Biochemist: Our target is a DUF305 domain-containing protein from Caulifigura coniformis, and the binder is an antibody Fv, a VH paired with a VL. Residues are numbered straight along each chain as shown.
Target sequence: MVKSMSEMNDMMAKHLGKKDPEFEKRFIDLMIPHHEGAVVMAQQALKEANRPELKKMAEEIIAAQEKEIEQLKKWRRDWYGQKQP
Starting VH and VL: VH: EVQLLESGGGLVQPGGSLRLSCAASGFTSNIHSLNWVRQAPGKGLEWVSSINLALNSKYYADSLKGRFTISRDNSKNTLYLQMNSLRAEDTAVYYCARTRFLAFDIWGQGTLVTVSS VL: QSVLTQPPSASGTPGQRVTISCTGTSSNAENFSRMSWYQQLPGTAPKLLIYGDDSRSSGVPNRFSGSKSGTSASLAISGLRSEDFADYYCGTLDRSEMKQVFGGGTRLEIK

Computed backbone of the complex, before any changes:
């Protein structure tokens, strides 16, 4: 999608919505692909950046976001009993 | 569960070619890298090549660049290593491995390549 | 020659603690990423023990621990057991060239 990042962020916030019995499931289901996008961006930065500081930040992003993805997937399974794509 | 299974190893003469395959199953995402890592008999681990599945970027060990080509078939979840101009020093068990957490978190069982006259 | 230096062997007695070192020894050492550690039991594929310098992989007992200071990393194994007989490898990414590197391996003997 080549829409502005601001529009994408607004759509995610709108889809997440407010408190209801499905809020936490929506949060997990939206946050996993969002984090996966950040990992891909960081992988590209690790390849293409010249500044060592940016490469180090890219590694930190990959490490932290992959851990959070794993935790979110675990909660999705534990709370709702099924693995989600 | 994620599983990796290598195949295609065998006996080949110096100067010959061989293509290794790694069948991948259980992946829920294409954002990780896949790798070939080899181990000569009685020796340590040596990274050979990587492909980032999301970016399609490919990397090779310096000593092997130009002779080996990593590729994949997305429709079959299969990773390949095309090995050309093989030498005796290429004799090794070849492992397929997944990168996650900037480490090799899942490994296959390996396939043996023997380069001998 | 490996750019990550490990002792070729280590030994300990059951119940004791052993450490295995891994030190960057090339001009690229400052470009090395976080350290990982692998266990290879005889006749088997390697298995990830530690990633991110000090994080245990899923299912790895807490008697395995990792640490890193500068370009030197350590794997510590406490409460040694006979099943810990294996080869142990450190590994990292050289960020400057996007190349993976391994140490030469350490054979751990349980006496």
């Amino acid at each position: 999608m080549v829409k502005s990042m601001s529009e994408m962020n607004d759509m995610m916030a709108k889809h997440l919505g407010k408190k209801d019995p499905e809020f936490e499931k929506r949060f997990i289901d939206l946050m996993i692909p969002h984090h996966e996008g950040a990992v891909v961006m960081a992988q590209q930065a690790l390849k293409e950046a010249n500044r060592p500081e940016l490469k180090k930040m890219a590694e930190e992003i990959i490490a932290a976001q992959e851990k959070e993805i794993e935790q979110l997937k675990k909660w999705r399974r534990d709370w709702y009993g099924q693995k989600q794509p | 569960e994620v599983q990796l299974l290598e195949s295609g190893g065998g006996l080949v003469q110096p100067g010959g070619s061989l293509r290794l395959s790694c069948a991948a199953s259980g992946f829920t995402s294409n954002i990780h890298s896949l790798n070939w890592v080899r181990q000569a008999p009685g020796k340590g681990l040596e990274w050979v090549s990587s492909i980032n599945l999301a970016l399609n970027s490919k990397y090779y060990a310096d000593s092997l660049k130009g002779r080996f080509t990593i590729s994949r078939d997305n429709s079959k979840n299969t990773l390949y290593l095309q090995m050309n101009s093989l030498r005796a020093e290429d004799t090794a068990v070849y492992y397929c491995a997944r990168t996650r957490f900037l480490a090799f978190d899942i490994w296959g069982q390996g396939t043996l390549v023997t380069v001998s006259s | 020659q490996s750019v990550l230096t490990q002792p070729p062997s280590a030994s300990g007695t059951p119940g004791q603690r052993v450490t295995i070192s891994c030190t960057g020894t090339s001009s690229n050492a400052e470009n090395f990423s976080r350290m990982s550690w692998y266990q290879q039991l005889p006749g088997t594929a390697p298995k990830l023990l530690i990633y991110g310098d000090d994080s245990r992989s899923s299912g790895v007992p807490n008697r395995f621990s990792g640490s890193k200071s500068g370009t030197s990393a350590s794997l510590a194994i406490s409460g040694l057991r006979s099943e810990d007989f294996a080869d142990y490898y450190c590994g990292t990414l050289d960020r400057s060239e996007m190349k993976q590197v391994f140490g030469g391996g350490t054979r751990l003997e349980i006496k």
How does the starting design sit?

Structural biologist: It lies across helices of the target. VH covers one side: I31 in CDR-H1 packs on target E36, V39 and V40, L55 in CDR-H2 on V40, Q43 and Q44, and F101 and L102 in CDR-H3 on a stretch from E59 to K67. VL reaches target L46, K47, K56 and E59 through R95 and M98 in CDR-L3. The surface mixes greasy patches with many charged residues, both glutamates and lysines. Every structure here, and every verdict on binding, comes from computation and not from the bench.

Biochemist: Round one has three mutations: VH R100Y, VL S55E and VL R95L. In the starting design, VH R100 forms a salt bridge with target E70, VL S55 hydrogen-bonds K67, and VL R95 pairs with E59 while sitting near the like-charged K56. What happens?

Structural biologist: The trio is expected to be a stronger binder, so it becomes the template. VH Y100 now packs on target E66 and E70 and keeps a hydrogen bond to E70. VL E55 forms a salt bridge with K67, a natural match of opposite charges. VL L95 gives up the salt bridge to E59 but also the crowding with K56; it packs on L46, and its backbone bonds to K55. Easing that repulsion may help, though the three changes can't be separated.

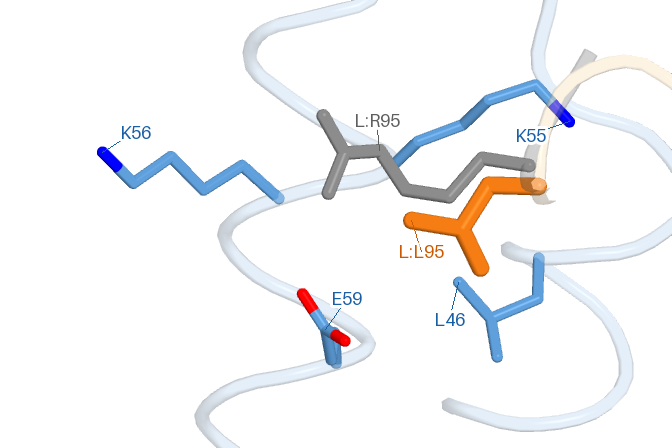
Close-up of VL R95L with target L46, K55, K56 and E59; the old side chain is gray, the new one orange and the target's residues blue. Throughout, dashed lines are the polar contacts of just the one model drawn; only those that persist from model to model count as bonds in the text.

Biochemist: Round two pairs VH I31L with VL L95T. One reshapes a greasy side chain in CDR-H1; the other puts a smaller, more polar one in CDR-L3. How does the pair fare?

Structural biologist: It comes out behind in the prediction, and the template stays. Oddly, both positions keep their contacts: VH L31 still packs on target E36 and V39 with its backbone bonded to Q43, and VL T95 still touches L46 and bonds to K55. The losses are nearby, where VH S29 drops its hydrogen bond to E36 and the VL R34 backbone drops its bond to E59. Threonine is also less greasy than leucine, which may suit L46 less well.

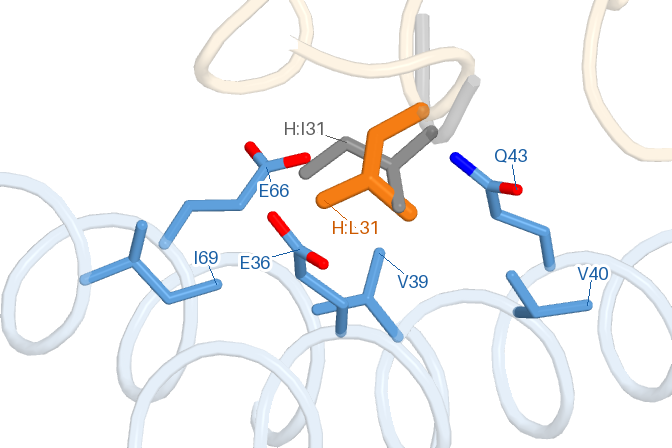
Close-up of VH I31L with target E36, V39, V40, Q43, E66 and I69.

Biochemist: Round three combines VH S57G, VH Y100F and VL S33N. In the template, VH S57 packs on target K47, VH Y100 bonds to E70, and VL S33 hydrogen-bonds E59.

Structural biologist: Predicted affinity is much lower, and the template is unchanged. The model doesn't settle on a reliable placement for this variant, so its new contacts can't be read. Phenylalanine is tyrosine without the hydroxyl, so its side chain can't hydrogen-bond target E70; that may be part of the problem, but the other two mutations could matter as much.

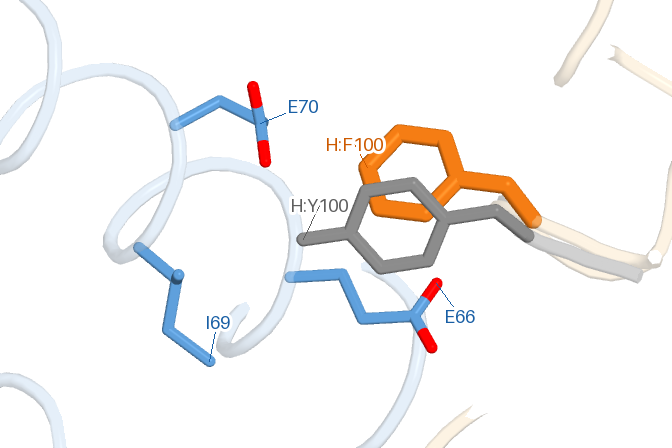
Close-up of VH Y100F with target E66, I69 and E70.

Biochemist: Round four takes VH Y100D, VH L102P and VL R34K. VH L102 packs on target I62, and VL R34 reaches E59 through its backbone. What does the prediction say?

Structural biologist: A large predicted loss, so the template stands. Again there's no trustworthy pose to compare. The likeliest trouble is charge: an aspartate at VH 100 would bring a negative group towards target E66 and E70, which are negative too. The proline and the lysine may contribute, and nothing here separates them.

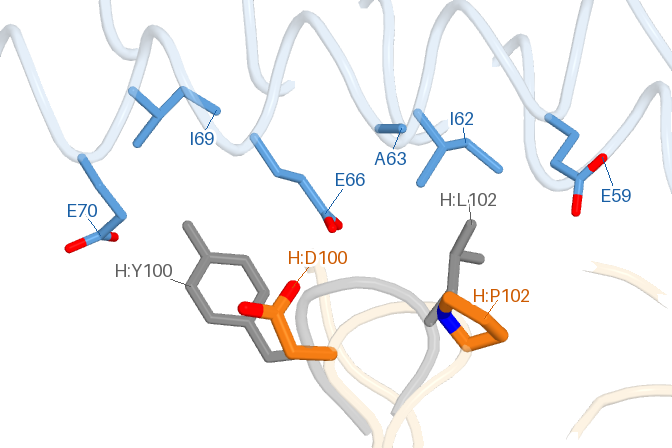
Close-up of VH Y100D and L102P, laid onto the earlier design's pose, with target E59, I62, A63, E66, I69 and E70.

Biochemist: Round five is VH N56G with VL M98L. VH N56, in CDR-H2, has no steady contact with the target, while VL M98 packs on target L46.

Structural biologist: This pair is predicted to bind more tightly, and it's the new template. VL L98 packs on both target L46 and K47, a good fit for a greasy side chain. Nearby, the VL F32 backbone gains a bond to K56, and VL L95 now packs on K56 too. VH G56 still touches nothing steadily, so the visible changes are all on the VL side, though that doesn't prove the glycine is idle.

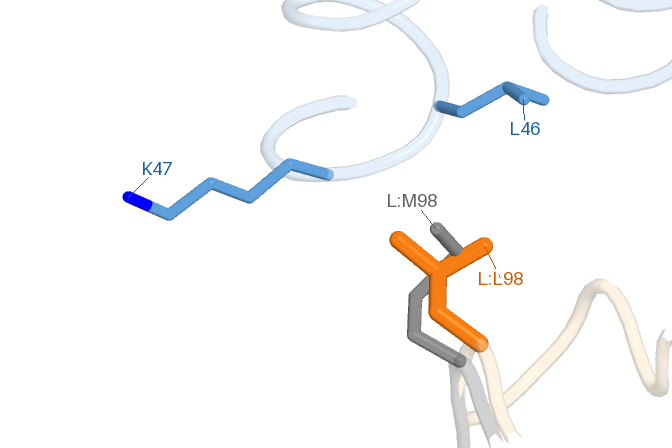
Close-up of VL M98L with target L46 and K47.

Biochemist: Round six changes three VH residues: N52F, L55Y and F101K. N52 hydrogen-bonds target Q43, L55 packs on V40, Q43 and Q44, and F101 lies over E66, K67 and E70 with its backbone bonded to E66.

Structural biologist: It is expected to be a far weaker binder, and the template holds. All three sit in the heart of the VH contact, and the model can't place the result with any certainty. Swapping the aromatic F101 for a charged lysine probably sacrifices packing there, even with glutamates nearby, but the blame can't be divided among the three.

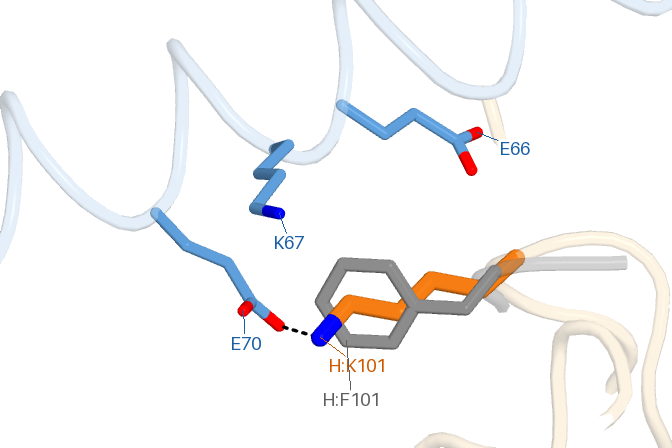
Close-up of VH F101K with target E66, K67 and E70.

Biochemist: Round seven brings back the arginine at VH 100, as Y100R, together with VL F32L. Does a full charge against target E70 do better on the current template?

Structural biologist: No, it comes out behind in the prediction, and the template stays. VH R100 recovers the salt bridge with target E70 but loses the packing on E66 and E70. VL L32 loses the backbone bond to K56, and VL L95 no longer packs on E59. VH I31 and H32 do pick up contacts, to V40 and E66. One reading is that an aromatic ring with a hydroxyl serves this spot better than charge alone, but the VL change clouds it.

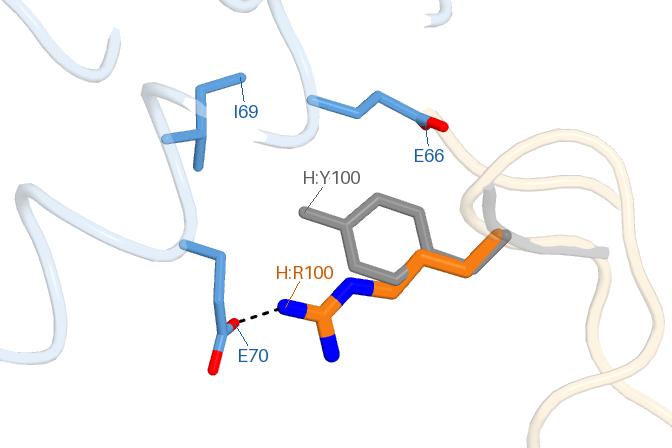
Close-up of VH Y100R with target E66, I69 and E70.

Biochemist: Round eight is VH I31S plus VL L98M, which puts the starting methionine back.

Structural biologist: Predicted affinity falls a long way, so the template is kept. VH S31 holds its backbone bond to target Q43 but no longer packs on E36 and V39, as might be expected of a small polar side chain. VL M98 touches L46 but not K47, and VL F32 and L95 lose contacts to K56 and E59. Both mutations trim greasy contact, and the drop belongs to the pair.

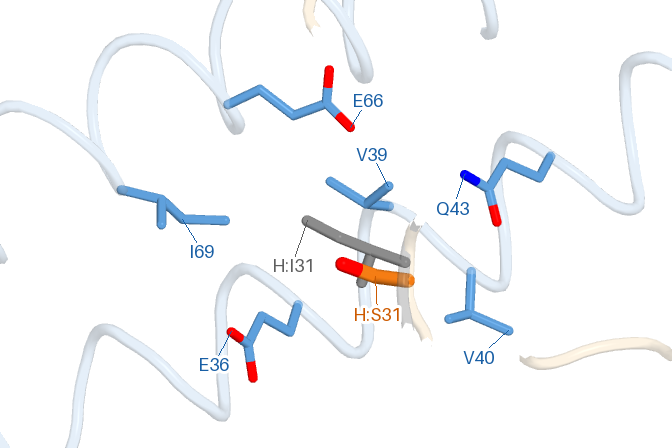
Close-up of VH I31S with target E36, V39, V40, Q43, E66 and I69.

Biochemist: Round nine stays in CDR-L1, with VL F32W and VL R34H. Both template residues reach the target through their backbones, F32 to K56 and R34 to E59.

Structural biologist: The pair is predicted to bind much more weakly, and the template doesn't move. The contacts don't account for it. VL W32 keeps its backbone bond to target K56, and VL H34 even packs on E59 and hydrogen-bonds E60. The only listed loss elsewhere is the bond from VH S29 to E36, which looks small beside so large a drop.

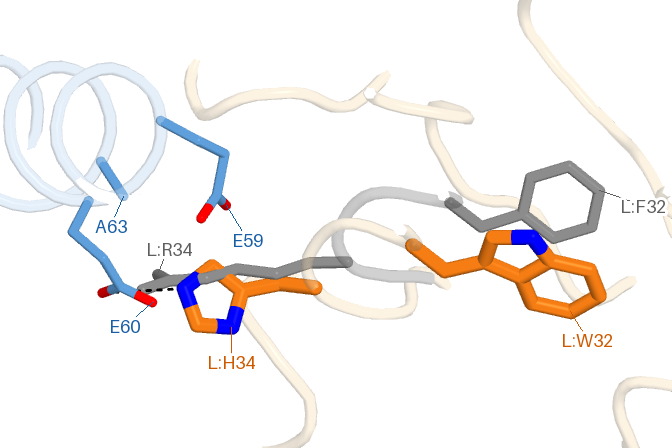
Close-up of VL R34H and F32W with target E59, E60 and A63.

Biochemist: Round ten tries another aromatic at the same VL position, R34Y, along with VH S57A.

Structural biologist: A large predicted loss once more, with the template unchanged. VL Y34 packs on target E59 and A63 but gives up the backbone bond to E59, and VL L95 stops packing on E59. VH A57 still packs on K47, as the serine does. Tyrosine has no positive charge to offer E59, which may count against it, though the contacts hardly explain a fall this size.

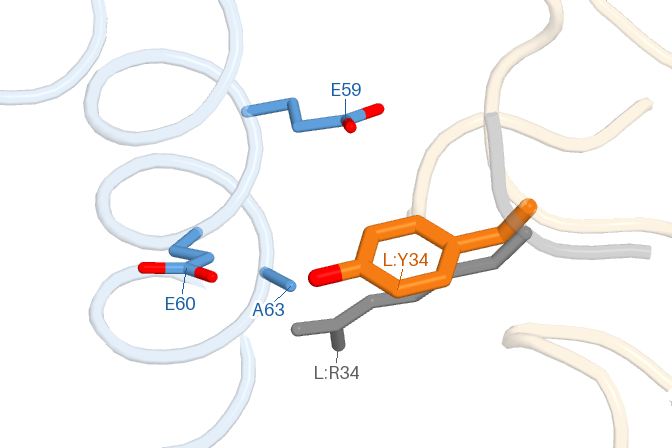
Close-up of VL R34Y with target E59, E60 and A63.

Biochemist: Round eleven joins VH I31T to VH Y100R. Threonine is branched like isoleucine but smaller and more polar.

Structural biologist: The double mutant is expected to be a weaker binder, and the template remains. VH T31 packs on target E36 and V40 instead of E36 and V39, and its backbone bond to Q43 survives. VH R100 again trades packing and a hydrogen bond for a salt bridge with E70. The bond from VH S29 to E36 goes, as does the packing of VL L95 on E59. Arginine at VH 100 has now come out behind tyrosine in two different pairings, which is suggestive but not isolated proof.

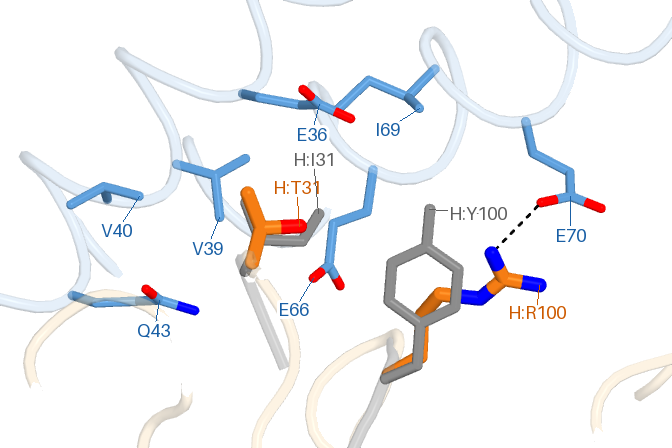
Close-up of VH I31T and Y100R with target E36, V39, V40, Q43, E66, I69 and E70.

Biochemist: Round twelve has VH S29V and VH Y100W. S29 hydrogen-bonds target E36 in the template, and tryptophan would be the largest aromatic tried at VH 100.

Structural biologist: It falls far behind in the prediction, so the template carries on. The variant has no dependable pose. Valine's side chain can't hydrogen-bond target E36, and tryptophan may simply be too big where tyrosine fits. Either could matter.

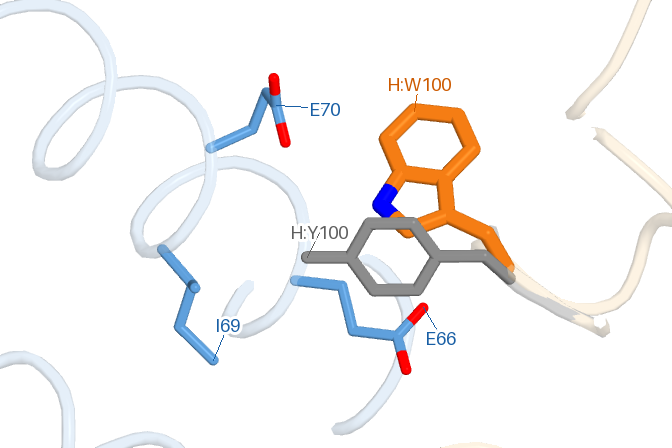
Close-up of VH Y100W with target E66, I69 and E70.

Biochemist: Round thirteen is all VH: T28A, I31L and N52Y. T28 only grazes target K73, and N52 bonds to Q43.

Structural biologist: This one is predicted to bind more weakly, and the template stays. VH Y52 packs on target Q43 but loses the hydrogen bond, and A28 touches nothing steadily. VH L31 matches the isoleucine's contacts, yet the bond from S29 to E36 disappears, just as it does in the earlier pairing with I31L. Losing the polar match between N52 and Q43 is a plausible cost.

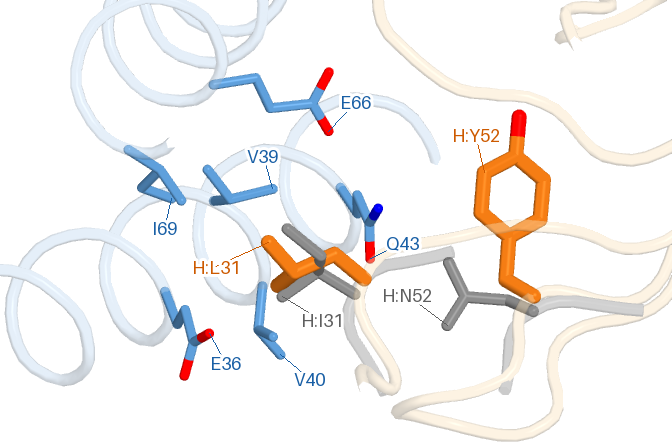
Close-up of VH I31L and N52Y with target E36, V39, V40, Q43, E66 and I69.

Biochemist: Round fourteen puts a charge in CDR-H1 with VH I31R, alongside VH L102F. Target E36 and E66 are both within reach of position 31.

Structural biologist: Predicted affinity is far lower, and the template is retained. VH R31 does form salt bridges with target E36 and E66, but it also sits near K73, which carries the same charge. Meanwhile S29 loses its bond to E36, L55 its packing on V40, and the F101 backbone its bond to E66. VH F102 packs on E59 and I62, so it isn't short of contact. The new salt bridges apparently don't repay what is disturbed around them.

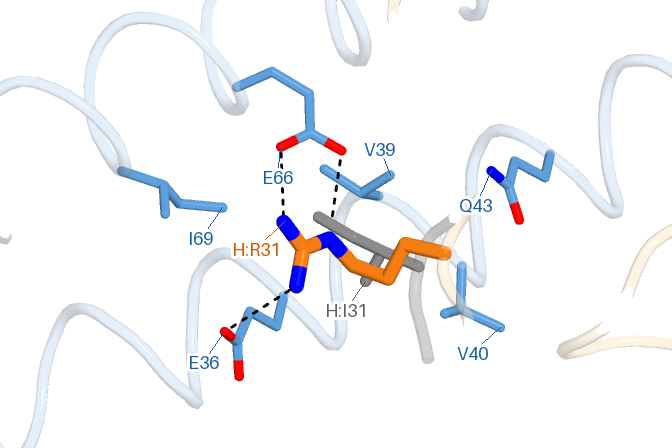
Close-up of VH I31R with target E36, V39, V40, Q43, E66 and I69.

Biochemist: Round fifteen takes VH N52L, VH L55S and VL S33V. That swaps polar for greasy at two positions and greasy for polar at the third.

Structural biologist: The result is a much weaker predicted binder, and the template is untouched. No pose is firm enough to read. The polarity looks mismatched: leucine and valine can't hydrogen-bond through their side chains to target Q43 and E59, and serine offers little to pack on V40.

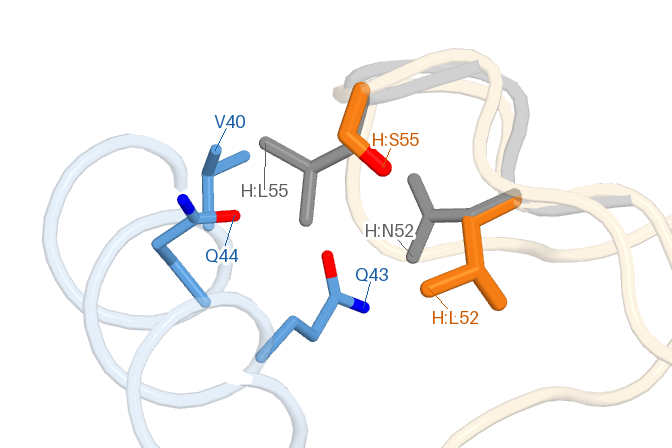
Close-up of VH L55S and N52L, laid onto the earlier design's pose, with target V40, Q43 and Q44.

Biochemist: Round sixteen moves to CDR-L3, with VL S96N and VL Q100W. S96 lies at the fringe near target K55, and Q100 makes no steady contact.

Structural biologist: The pair comes out ahead in the prediction and becomes the template. The contacts don't say why: VL N96 is still only at the fringe near target K55, and W100 doesn't touch the target steadily. The one listed gain is VL R34 packing on A63. An indirect effect within VL is possible, but that's a guess.

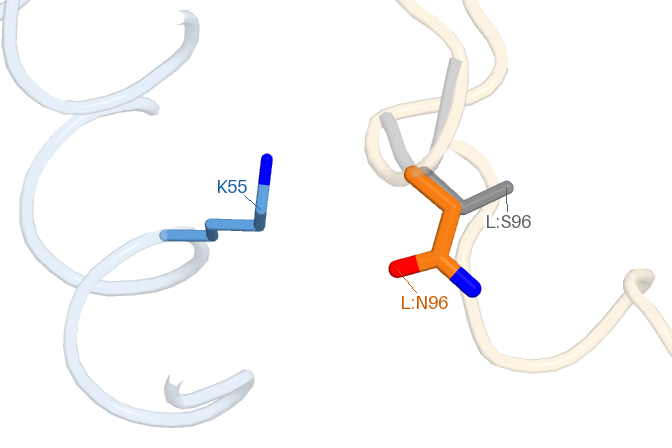
Close-up of VL S96N with target K55.

Biochemist: Round seventeen is VL D53N and VL S57A, both in CDR-L2 and both away from the target.

Structural biologist: Predicted affinity is about level, so the template is kept. Neither position has a steady contact before or after, which fits the flat result.

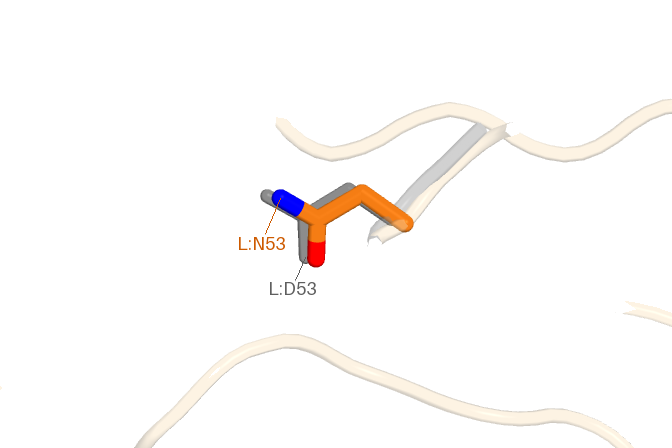
Close-up of VL D53N, with no target residue close enough to be drawn.

Biochemist: Round eighteen keeps VL S57A and adds VL E97T and VL K99Q, removing two opposite charges from CDR-L3.

Structural biologist: Again, no real change is predicted, and the template stays. None of the three positions steadily touches the target. VL L95 does lose its packing on target L46, yet the prediction barely registers it.

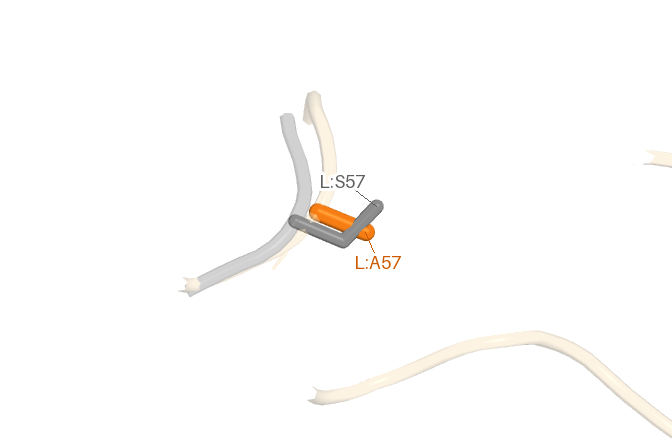
Close-up of VL S57A, with no target residue close enough to be drawn.

Biochemist: So which design is the overall best?

Structural biologist: The template from round sixteen. It carries VH R100Y and N56G, and VL S55E, R95L, M98L, S96N and Q100W, and it is predicted to bind far more tightly than the starting design. Its modelled interface is only moderately certain.
Final VH and VL: VH: EVQLLESGGGLVQPGGSLRLSCAASGFTSNIHSLNWVRQAPGKGLEWVSSINLALGSKYYADSLKGRFTISRDNSKNTLYLQMNSLRAEDTAVYYCARTYFLAFDIWGQGTLVTVSS VL: QSVLTQPPSASGTPGQRVTISCTGTSSNAENFSRMSWYQQLPGTAPKLLIYGDDERSSGVPNRFSGSKSGTSASLAISGLRSEDFADYYCGTLDLNELKWVFGGGTRLEIK

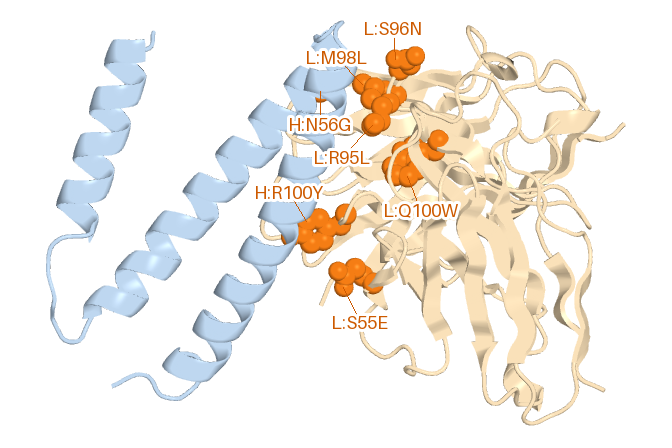
The whole final complex, with the target pale blue, the binder pale orange and the side chains that differ from the start as orange spheres.

Biochemist: What does this target want from a binder?

Structural biologist: The predictions favor a greasy core with well-matched polar contacts around it. On VH, keep I31 against target E36 and V39: leucine, serine, threonine and arginine all come out behind there, always with other mutations. Keep L55 over V40, Q43 and Q44, F101 over E66, K67 and E70, and L102 on I62 and its neighbors. N52 should stay polar for Q43, since phenylalanine, tyrosine and leucine all appear in weaker variants. VH 100 favors tyrosine, which both packs and hydrogen-bonds near E66 and E70; avoid aspartate there, and expect little from arginine, phenylalanine or tryptophan.

On VL, the predictions favor leucine at 95 and 98 beside target L46, and a glutamate at 55 to pair with K67. Keep S33 and R34 near E59; in the final model R34 also forms a salt bridge with it, and lysine, histidine and tyrosine all sit in much weaker variants.

Be wary of adding charge just because an opposite charge is near, as VH I31R shows, and of judging by contact lists alone, since some large drops leave them nearly intact. VL 53, 57, 97 and 99 seem tolerant of the changes tried. Because every round combines mutations, these are leanings for single positions, and testing them one at a time would sharpen them.